Reading a nanobody interface on a STAS domain

Consider a surface where greasy side chains lie right beside charged ones. A binder has to cover the first kind without stripping water from the second and offering nothing in return. That was the problem posed by this site on a STAS domain-containing protein from Coxiellaceae.

Target sequence: MTSNVFKVSGAITFETALALRKRGDRWIEKEKDILVDFQAVDQCNSAGLAVMTAWLRKAKRLNKSIGFIKIPSSLRVIAAVCGMTEILGIE

Starting nanobody: EVQLVESGGGLVQAGGSLRLSCAASGSSGSIIFRRWYRQAPGKQRELVASIGLYGLTRYVDSVKGRFTISRDNAENTLYLQMNSLKPEDTAVYYCWDVRSSYDRYEYWGQGTQVTVSS

Here is the predicted structure of the unmutated complex.
């Protein structure tokens, strides 16, 4: 079992983003290499991009590697419009 | 479809060196992590070395100072330089990477045998 996969589920919205951000922050503090798995996310908007950006910044401050997998197409499109796909490592 | 192919394994005397290569063919998503794993007979597969998106490297303690992971993004190739080899380094070495693809994100190579004698 890999301990470095942080699974996200449900909707990523304004209402859920802060709690999700804090859960991920604690995961980043504990792990050396972090993969965030979005497979079980059923809805997301630009709040998802904001949370991913916050996690990326935290991982960099802690000298840790982070990556995002199974990104929903809607979020990938938002990242592309914002010019952030390369920095987030999501295509 | 992505295929990972390892090369550079072989038989070498203790104290010797080998350089493993992992060529990735095909293209799918951004590469997030790349790692070398190894599996000795009768043991579980274990992490040897990892390199992340921005070049941060990590090593298992038993190989620190002896092994170096590196990559050539232009050639889409991952390397493992193995110096001061010991008999306990004998194993099948596997290339592994993770990409931000929607469907399949994890890819494994077929493995290359490294045998360190005496």
């Amino acid at each position: 079992m890999t301990s470095n996969v942080f699974k996200v589920s449900g909707a990523i919205t304004f209402e859920t983003a802060l709690a999700l951000r804090k859960r991920g922050d604690r995961w980043i503090e504990k792990e050396k290499d972090i993969l965030v798995d979005f497979q079980a996310v059923d809805q997301c908007n630009s709040a998802g991009l904001a949370v991913m950006t916050a996690w990326l910044r935290k991982a960099k401050r802690l000298n840790k590697s982070i990556g995002f997998i199974k990104i929903p197409s809607s979020l990938r499109v938002i990242a592309a419009v914002c010019g952030m796909t390369e920095i987030l490592g999501i295509e | 479809e992505v295929q990972l192919v390892e090369s550079g394994g072989g038989l070498v005397q203790a104290g010797g060196s080998l350089r493993l290569s992992c060529a990735a063919s095909g293209s799918s998503g951004s590469i997030i992590f790349r790692r070398w794993y190894r599996q000795a007979p009768g043991k579980q597969r274990e992490l040897v070395a990892s390199i992340g998106l921005y070049g941060l490297t990590r090593y298992v303690d038993s190989v620190k100072g002896r092994f170096t992971i590196s990559r050539d993004n232009a050639e889409n190739t991952l390397y493992l330089q193995m110096n001061s080899l010991k008999p306990e380094d004998t194993a099948v070495y596997y290339c592994w990477d993770v990409r931000s693809s929607y469907d399949r994100y994890e890819y494994w190579g077929q493995g290359t045998q490294v045998t360190v004698s005496s």

Both chains are numbered sequentially, with no antibody numbering scheme, and residues belong to the nanobody unless marked as the target's. All structures, and all verdicts on whether binding rose, fell or held steady, came from computation rather than measurement.

At the start, CDR1 lay across the target strands carrying D33 to L35 and S65 to G67. CDR2 reached the target's K60 and I87, both in helices, and its loop at N63 and K64. CDR3 ran along target I69 to I71. This design was the first lead, and each step was built on the current lead and compared with it.

Step 1. F33G in CDR1 and L56V in CDR2 were computed to be strongly unfavorable. The F33 ring had covered target D33, I34, L35, S65 and I66, while L56 had rested against target N63 and K64. Glycine removed the ring and valine shortened the reach, plausibly leaving both patches bare, although the variant could not be placed reliably.

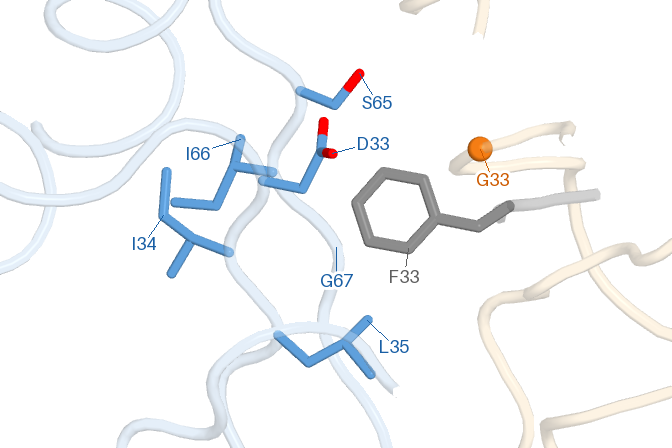
F33G near target D33, I34, L35 and S65, with the old side chain gray, the new one orange and target residues blue. Dashes in these pictures mark polar contacts in a single prediction; some don't hold up in repeat predictions, and the text doesn't count them.

Step 2. With Y102K and Y105K, both in CDR3, the design ranked far worse. The tyrosines had lain against target I71 and against target I69 and K70, respectively. No dependable arrangement emerged, but trading rings for positive charges beside a target lysine may have cost packing and added repulsion.

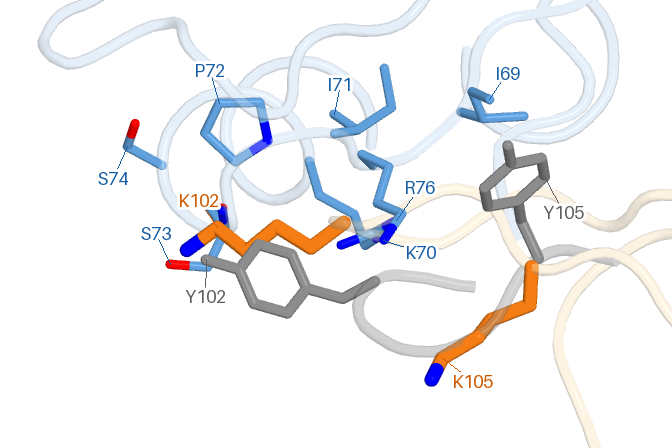
Y102K and Y105K, laid onto the earlier pose, near target I69, K70, I71 and R76.

Step 3. L53V in CDR2, with V98E and Y105A in CDR3, was predicted to be very harmful. L53 had only grazed target I87 and G89, but V98 had met target L35, and Y105 had covered target I69. The new pose was uncertain. A carboxylate facing leucine and the loss of the ring were both reasonable suspects.

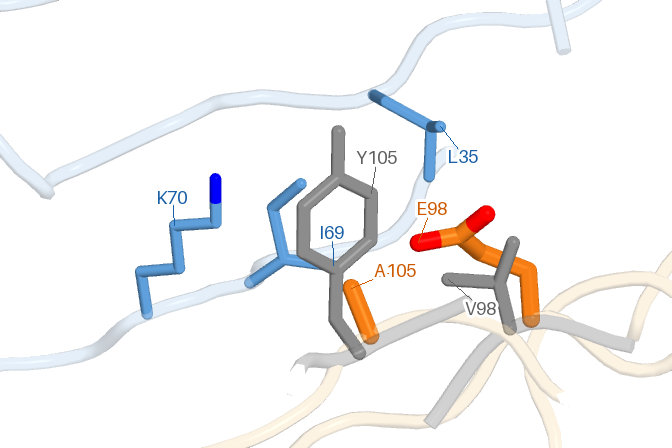
V98E and Y105A near target L35, I69 and K70.

Step 4. The modelled interface deteriorated sharply with F33Y in CDR1 and R99W and S100F in CDR3. S100 had hydrogen-bonded to the backbone of target G89 and, through its own backbone, to target R76; R99 had merely brushed target I69. Phenylalanine lacks serine's hydroxyl, and all three replacements added bulk. Without a trustworthy pose, none could be singled out.

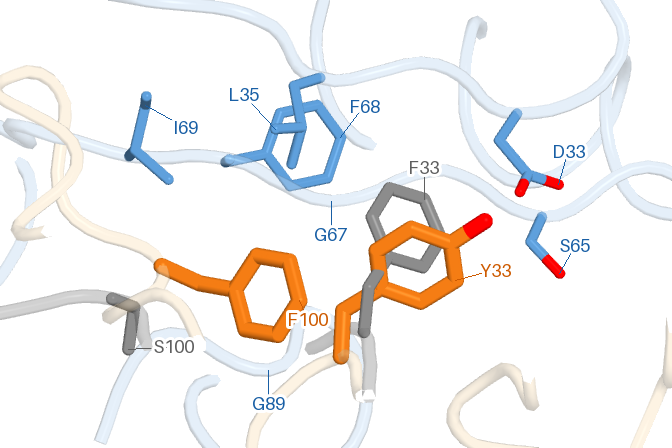
F33Y and S100F, laid onto the earlier pose, near target D33, L35, I69 and G89.

Step 5. R35S in CDR1, L53V and Y105R together ranked far worse. R35 had formed a salt bridge with target D33, which serine cannot do, and arginine at 105 put a positive charge where a ring had met target K70. Either could explain the result, though the variant's placement was unresolved.

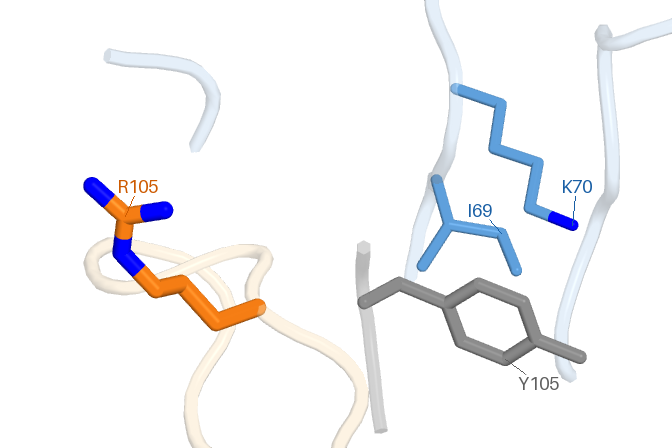
Y105R near target I69 and K70.

Step 6. S30I in CDR1 and Y102R were predicted to be harmless, leaving the ranking about level. Isoleucine settled against target G89, I90 and E91, which serine had only skimmed. R102 left target I71 to lie against target R76, a like charge. A gain may have offset a penalty, or neither position mattered much. The starting design remained the current lead.

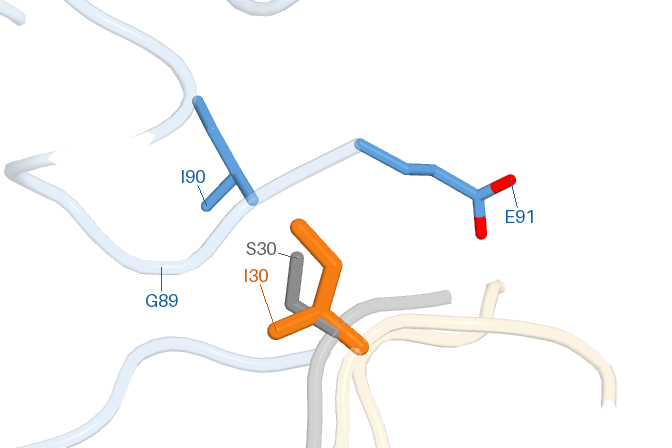
S30I near target G89, I90 and E91.

Step 7. Combining F33N with L53Y was computed to be unfavorable. A small amide replaced the ring that had spanned the target's strands, while a larger side chain replaced the lightly engaged L53. The pose was unreliable, but as in step 1, lost coverage at 33 was a plausible cause.

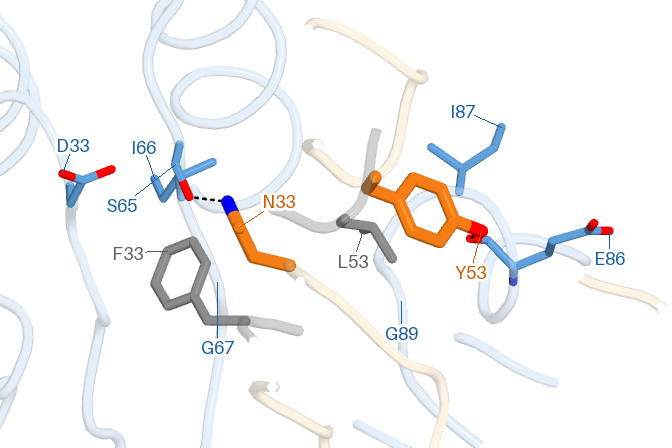
F33N and L53Y near target D33, S65, E86 and G89.

Step 8. After G52R in CDR2 and S101T in CDR3, the design ranked worse. G52 had sat just within reach of target S65, and S101 at the fringe of target K70 and R76. Arginine may have been too large for the space left by glycine, but there was no firm pose to confirm that.

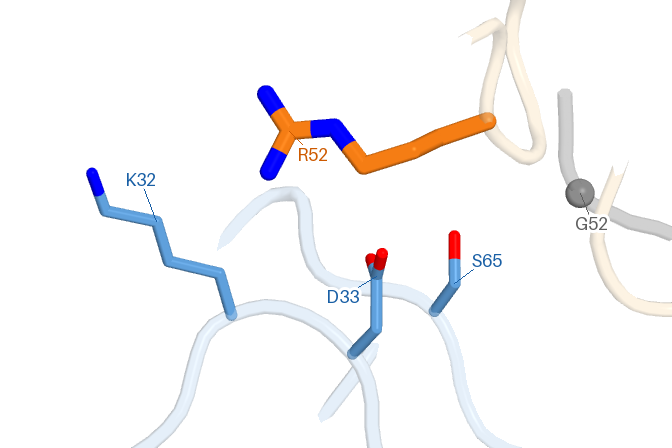
G52R near target K32, D33 and S65.

Step 9. R58Q in CDR2 and Y102D left the modelled interface about as good as before. Glutamine gave up the salt bridge to target D33 and the packing against target K32, only brushing both, and D102 made no lasting contact. Those interactions appeared dispensable in this background, but the variant was not carried forward.

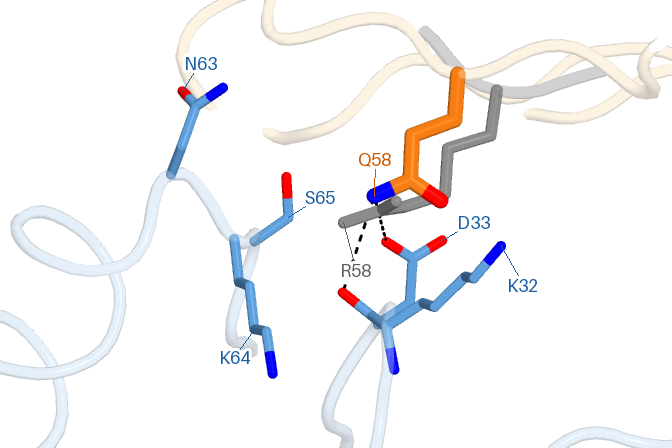
R58Q near target K32, D33 and N63.

Step 10. With S30T, F33W and L53Y, the modelled interface improved. T30 settled against target G89, and W33 covered the same strand residues as phenylalanine with a broader ring. Y53 lay against target E86 and G89 and hydrogen-bonded to that glutamate's backbone, where leucine had hardly engaged.

Elsewhere, Y54 reached target L56, and R58 and S101 gained hydrogen bonds to the backbones of target N63 and K70, respectively. The bonds from S50 to target D33 and from S100 to target R76 disappeared. Broader aromatic coverage probably helped, though no substitution was isolated. All three entered the current lead.

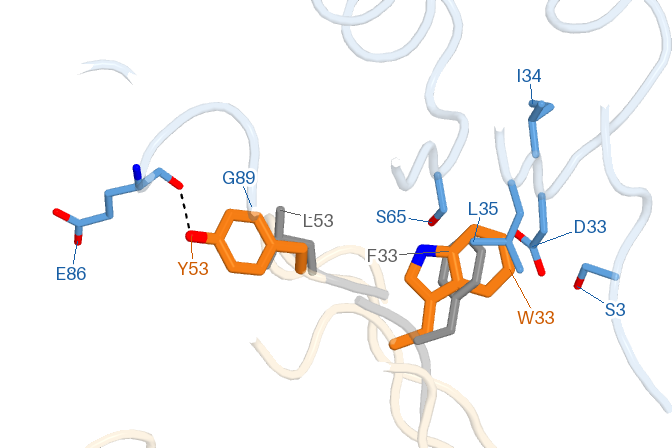
F33W and L53Y near target D33, L35, S65, E86 and G89.

Step 11. T30I, with Y53L and Y54N in CDR2, was predicted to be very harmful. I30 spread over target G89 to E91, but L53 lost hold of target E86. N54 kept none of the tyrosine's contacts, neither its packing against target L56, K60 and I87 nor its bond to that isoleucine's backbone. W33 gained a bond to target S65, while the nanobody's L56 left target K64. Since I30 had been tolerated earlier, the missing tyrosines were the likelier cause.

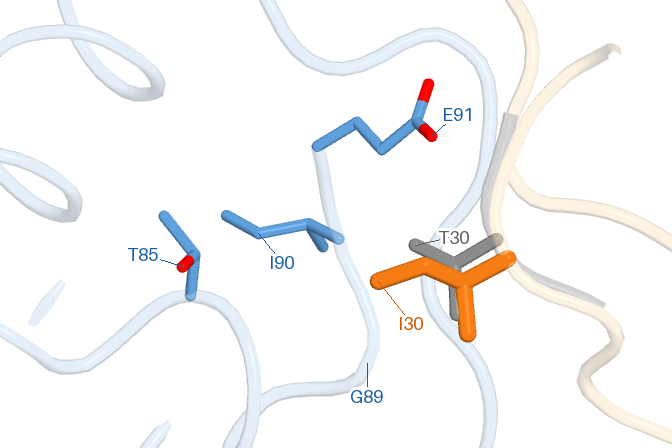
T30I near target G89, I90 and E91.

Step 12. T30Y and W33S ranked far worse. A bulky ring replaced the threonine beside target G89, and serine was much too small to cover the strands as tryptophan had. The complex could not be modelled with confidence, but the result matched the other small residues tried at 33.

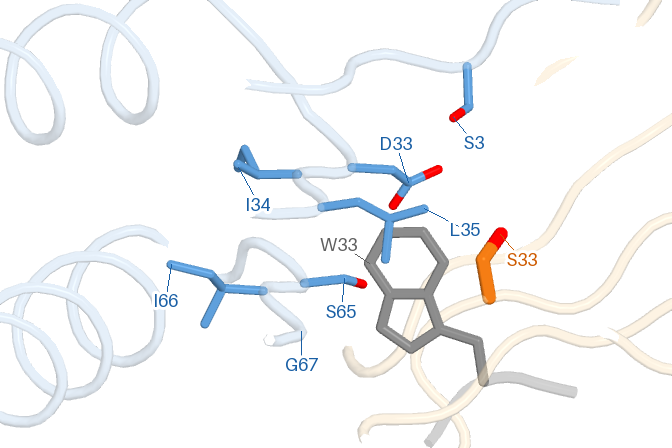
W33S near target D33, L35, S65 and I66.

Step 13. R35H, R58E and, in CDR3, D103R were computed to be strongly unfavorable. Both arginines had paired with target D33, and R58 had also bonded to the backbones of target K32 and N63. Histidine is shorter and mostly neutral, glutamate would repel that aspartate, and R103 brought positive charge near target K70. Charge mismatch was a sensible inference, although no clear pose emerged.

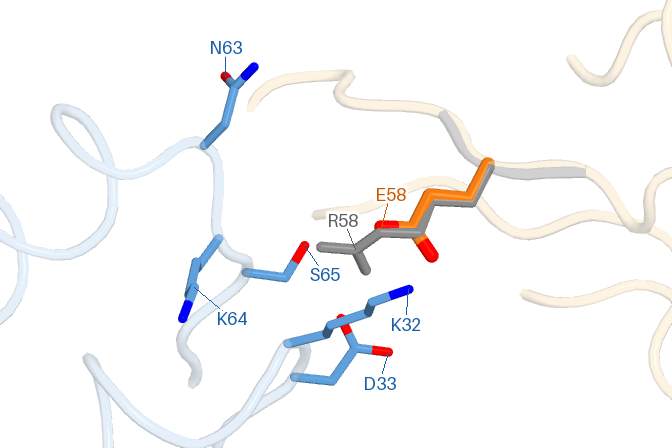
R58E, laid onto the earlier pose, near target K32, D33 and N63.

Step 14. The modelled interface deteriorated under G52Y, R58T and the CDR3 substitution E106I. Y52 leaned on target S65 and hydrogen-bonded to target D33, but T58 lost all the arginine's contacts, and I106 lost a faint one with target M1. Y53 shifted from target E86 to target I87 and L88, and Y54 lost its backbone bond. The new ring's contacts apparently did not repay the disruption across CDR2.

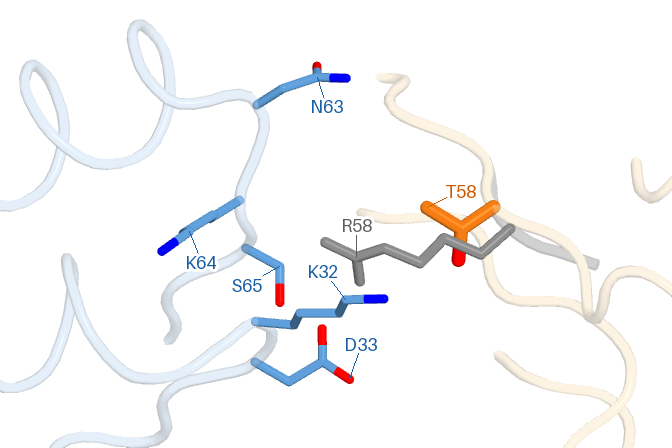
R58T near target K32, D33 and N63.

Step 15. L56D, with V98L and R99Y in CDR3, was predicted to be harmful. D56 exchanged packing against target N63 and K64 for a hydrogen bond to target S65. L98 still met target L35, and Y99 stayed marginal to target I69. S100 regained its bond to target R76, but I32 left target G67 and R58 lost its backbone bonds, suggesting that the leucine had helped seat CDR2.

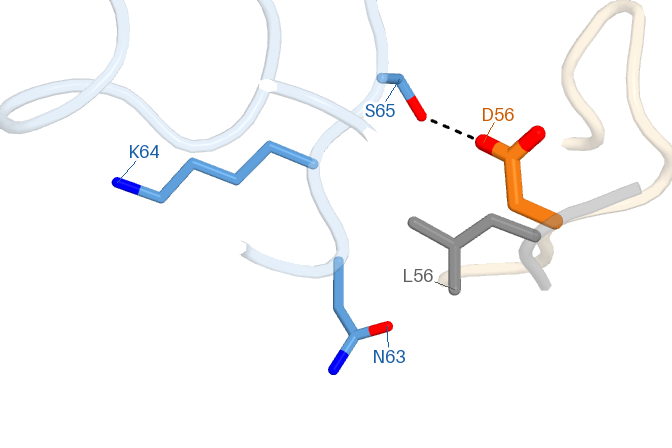
L56D near target N63, K64 and S65.

Step 16. W33S, R35H and Y105L together ranked far worse. They removed the ring over the strands, the arginine paired with target D33, and the tyrosine that by now lay against target L35, I69 and K70. The pose was again doubtful, and this step could not tell whether leucine alone would serve at 105.

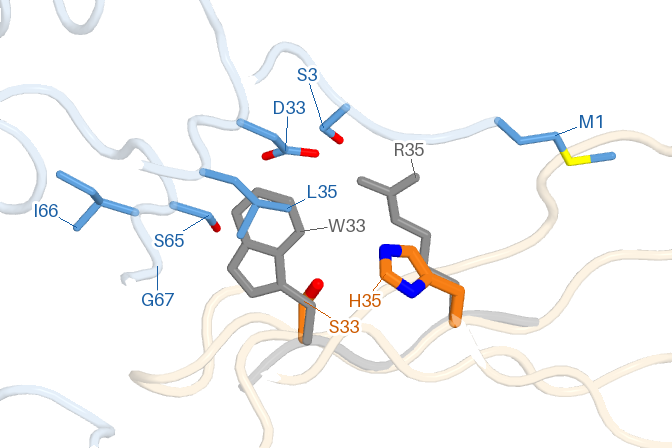
W33S and R35H, laid onto the earlier pose, near target D33, L35 and S65.

Step 17. S100N and Y102S were computed to be roughly neutral. Asparagine preserved serine's bond to the backbone of target G89 and its contact with target I90, as a small polar residue might. S102 dropped the tyrosine's faint contacts with target K70 and I71, and W33 gained a bond to target S65. The current lead was unchanged.

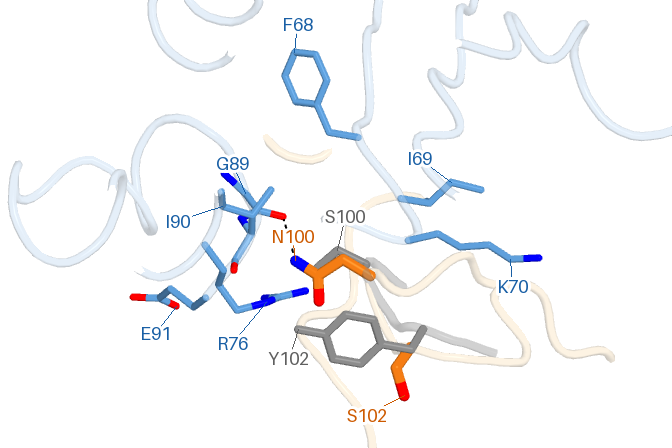
S100N and Y102S near target K70, G89 and I90.

Step 18. G52D and Y102S were computed to be strongly favorable. Where glycine had scarcely reached target S65, aspartate pressed against it and formed a hydrogen bond. R58 also bonded to that serine, and W33 extended to target G67. S102 made no lasting contact and had brought no evident gain in step 17, so D52 was the probable source, perhaps by organizing a polar network. Both substitutions joined the current lead.

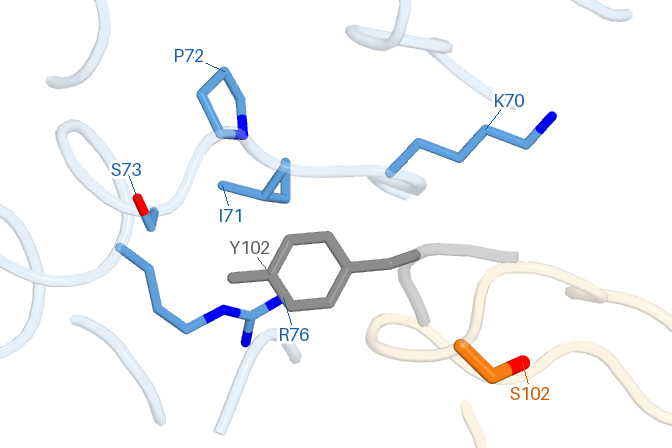
Y102S near target K70, I71 and R76.

Step 19. With Y54S, L56V and R58N, all in CDR2, the modelled interface deteriorated sharply. None of the shorter side chains kept a stable contact, releasing the target's helices, its loop at N63 and K64, and its K32 and D33. D52 also lost target S65, and I32 lost target G89. The aspartate's bond seemed to depend on its neighbors holding the loop in place.

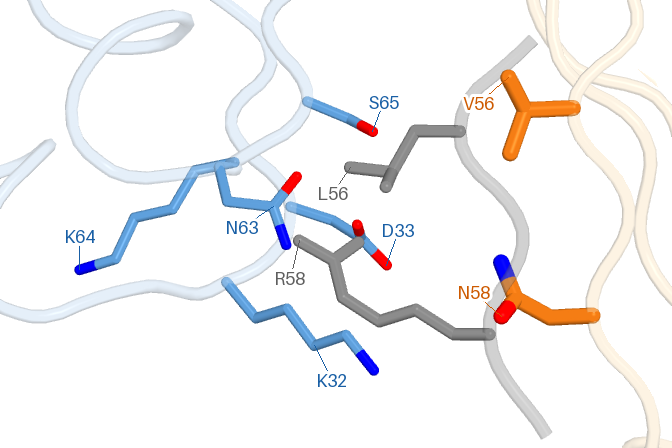
R58N and L56V near target K32, D33, N63 and K64.

The best design came from step 18 and carried S30T, F33W, G52D, L53Y and Y102S. It ranked far better than the start, with a confidently predicted interface.

Final nanobody: EVQLVESGGGLVQAGGSLRLSCAASGSSGTIIWRRWYRQAPGKQRELVASIDYYGLTRYVDSVKGRFTISRDNAENTLYLQMNSLKPEDTAVYYCWDVRSSSDRYEYWGQGTQVTVSS

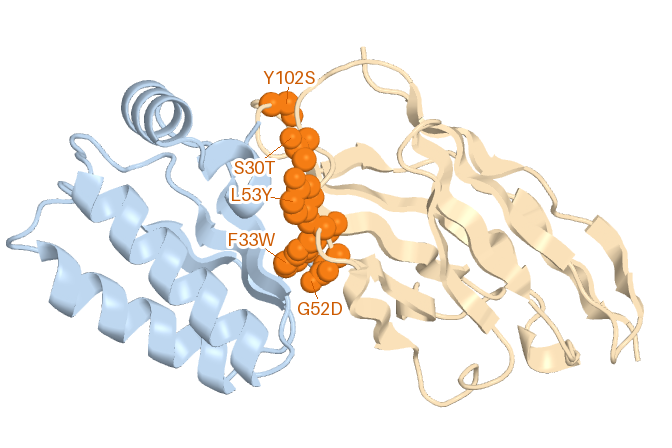
The final complex, with the target pale blue, the nanobody pale orange and side chains that differ from the start as orange spheres.

So what did this target want? Because substitutions always came in groups, each preference is an inference. The predictions favored a broad ring at 33, tryptophan in the best design, over the target's strands, with R35 pairing with target D33. In CDR2 they favored a short hydrogen-bond acceptor at 52 for target S65, tyrosines at 53 and 54 against the helices and their backbone, and leucine at 56. Arginine at 58 tied together target K32, D33, N63 and S65, although glutamine was tolerated early on. In CDR3 they favored a nonpolar residue at 98 against target L35, a small polar one at 100 for the backbone of target G89, and tyrosine at 105. Position 102 was permissive, and 30 accepted serine, threonine or isoleucine.

The predictions disfavored designs with small residues at 33 or 54, bulky ones at 52, shortened or acidic ones at 56 or 58, an acid at 98, or any of the replacements tried for R35 and Y105. Overall, they favored keeping the rings over the target's nonpolar patches and giving its D33, S65 and exposed backbone well-placed polar partners.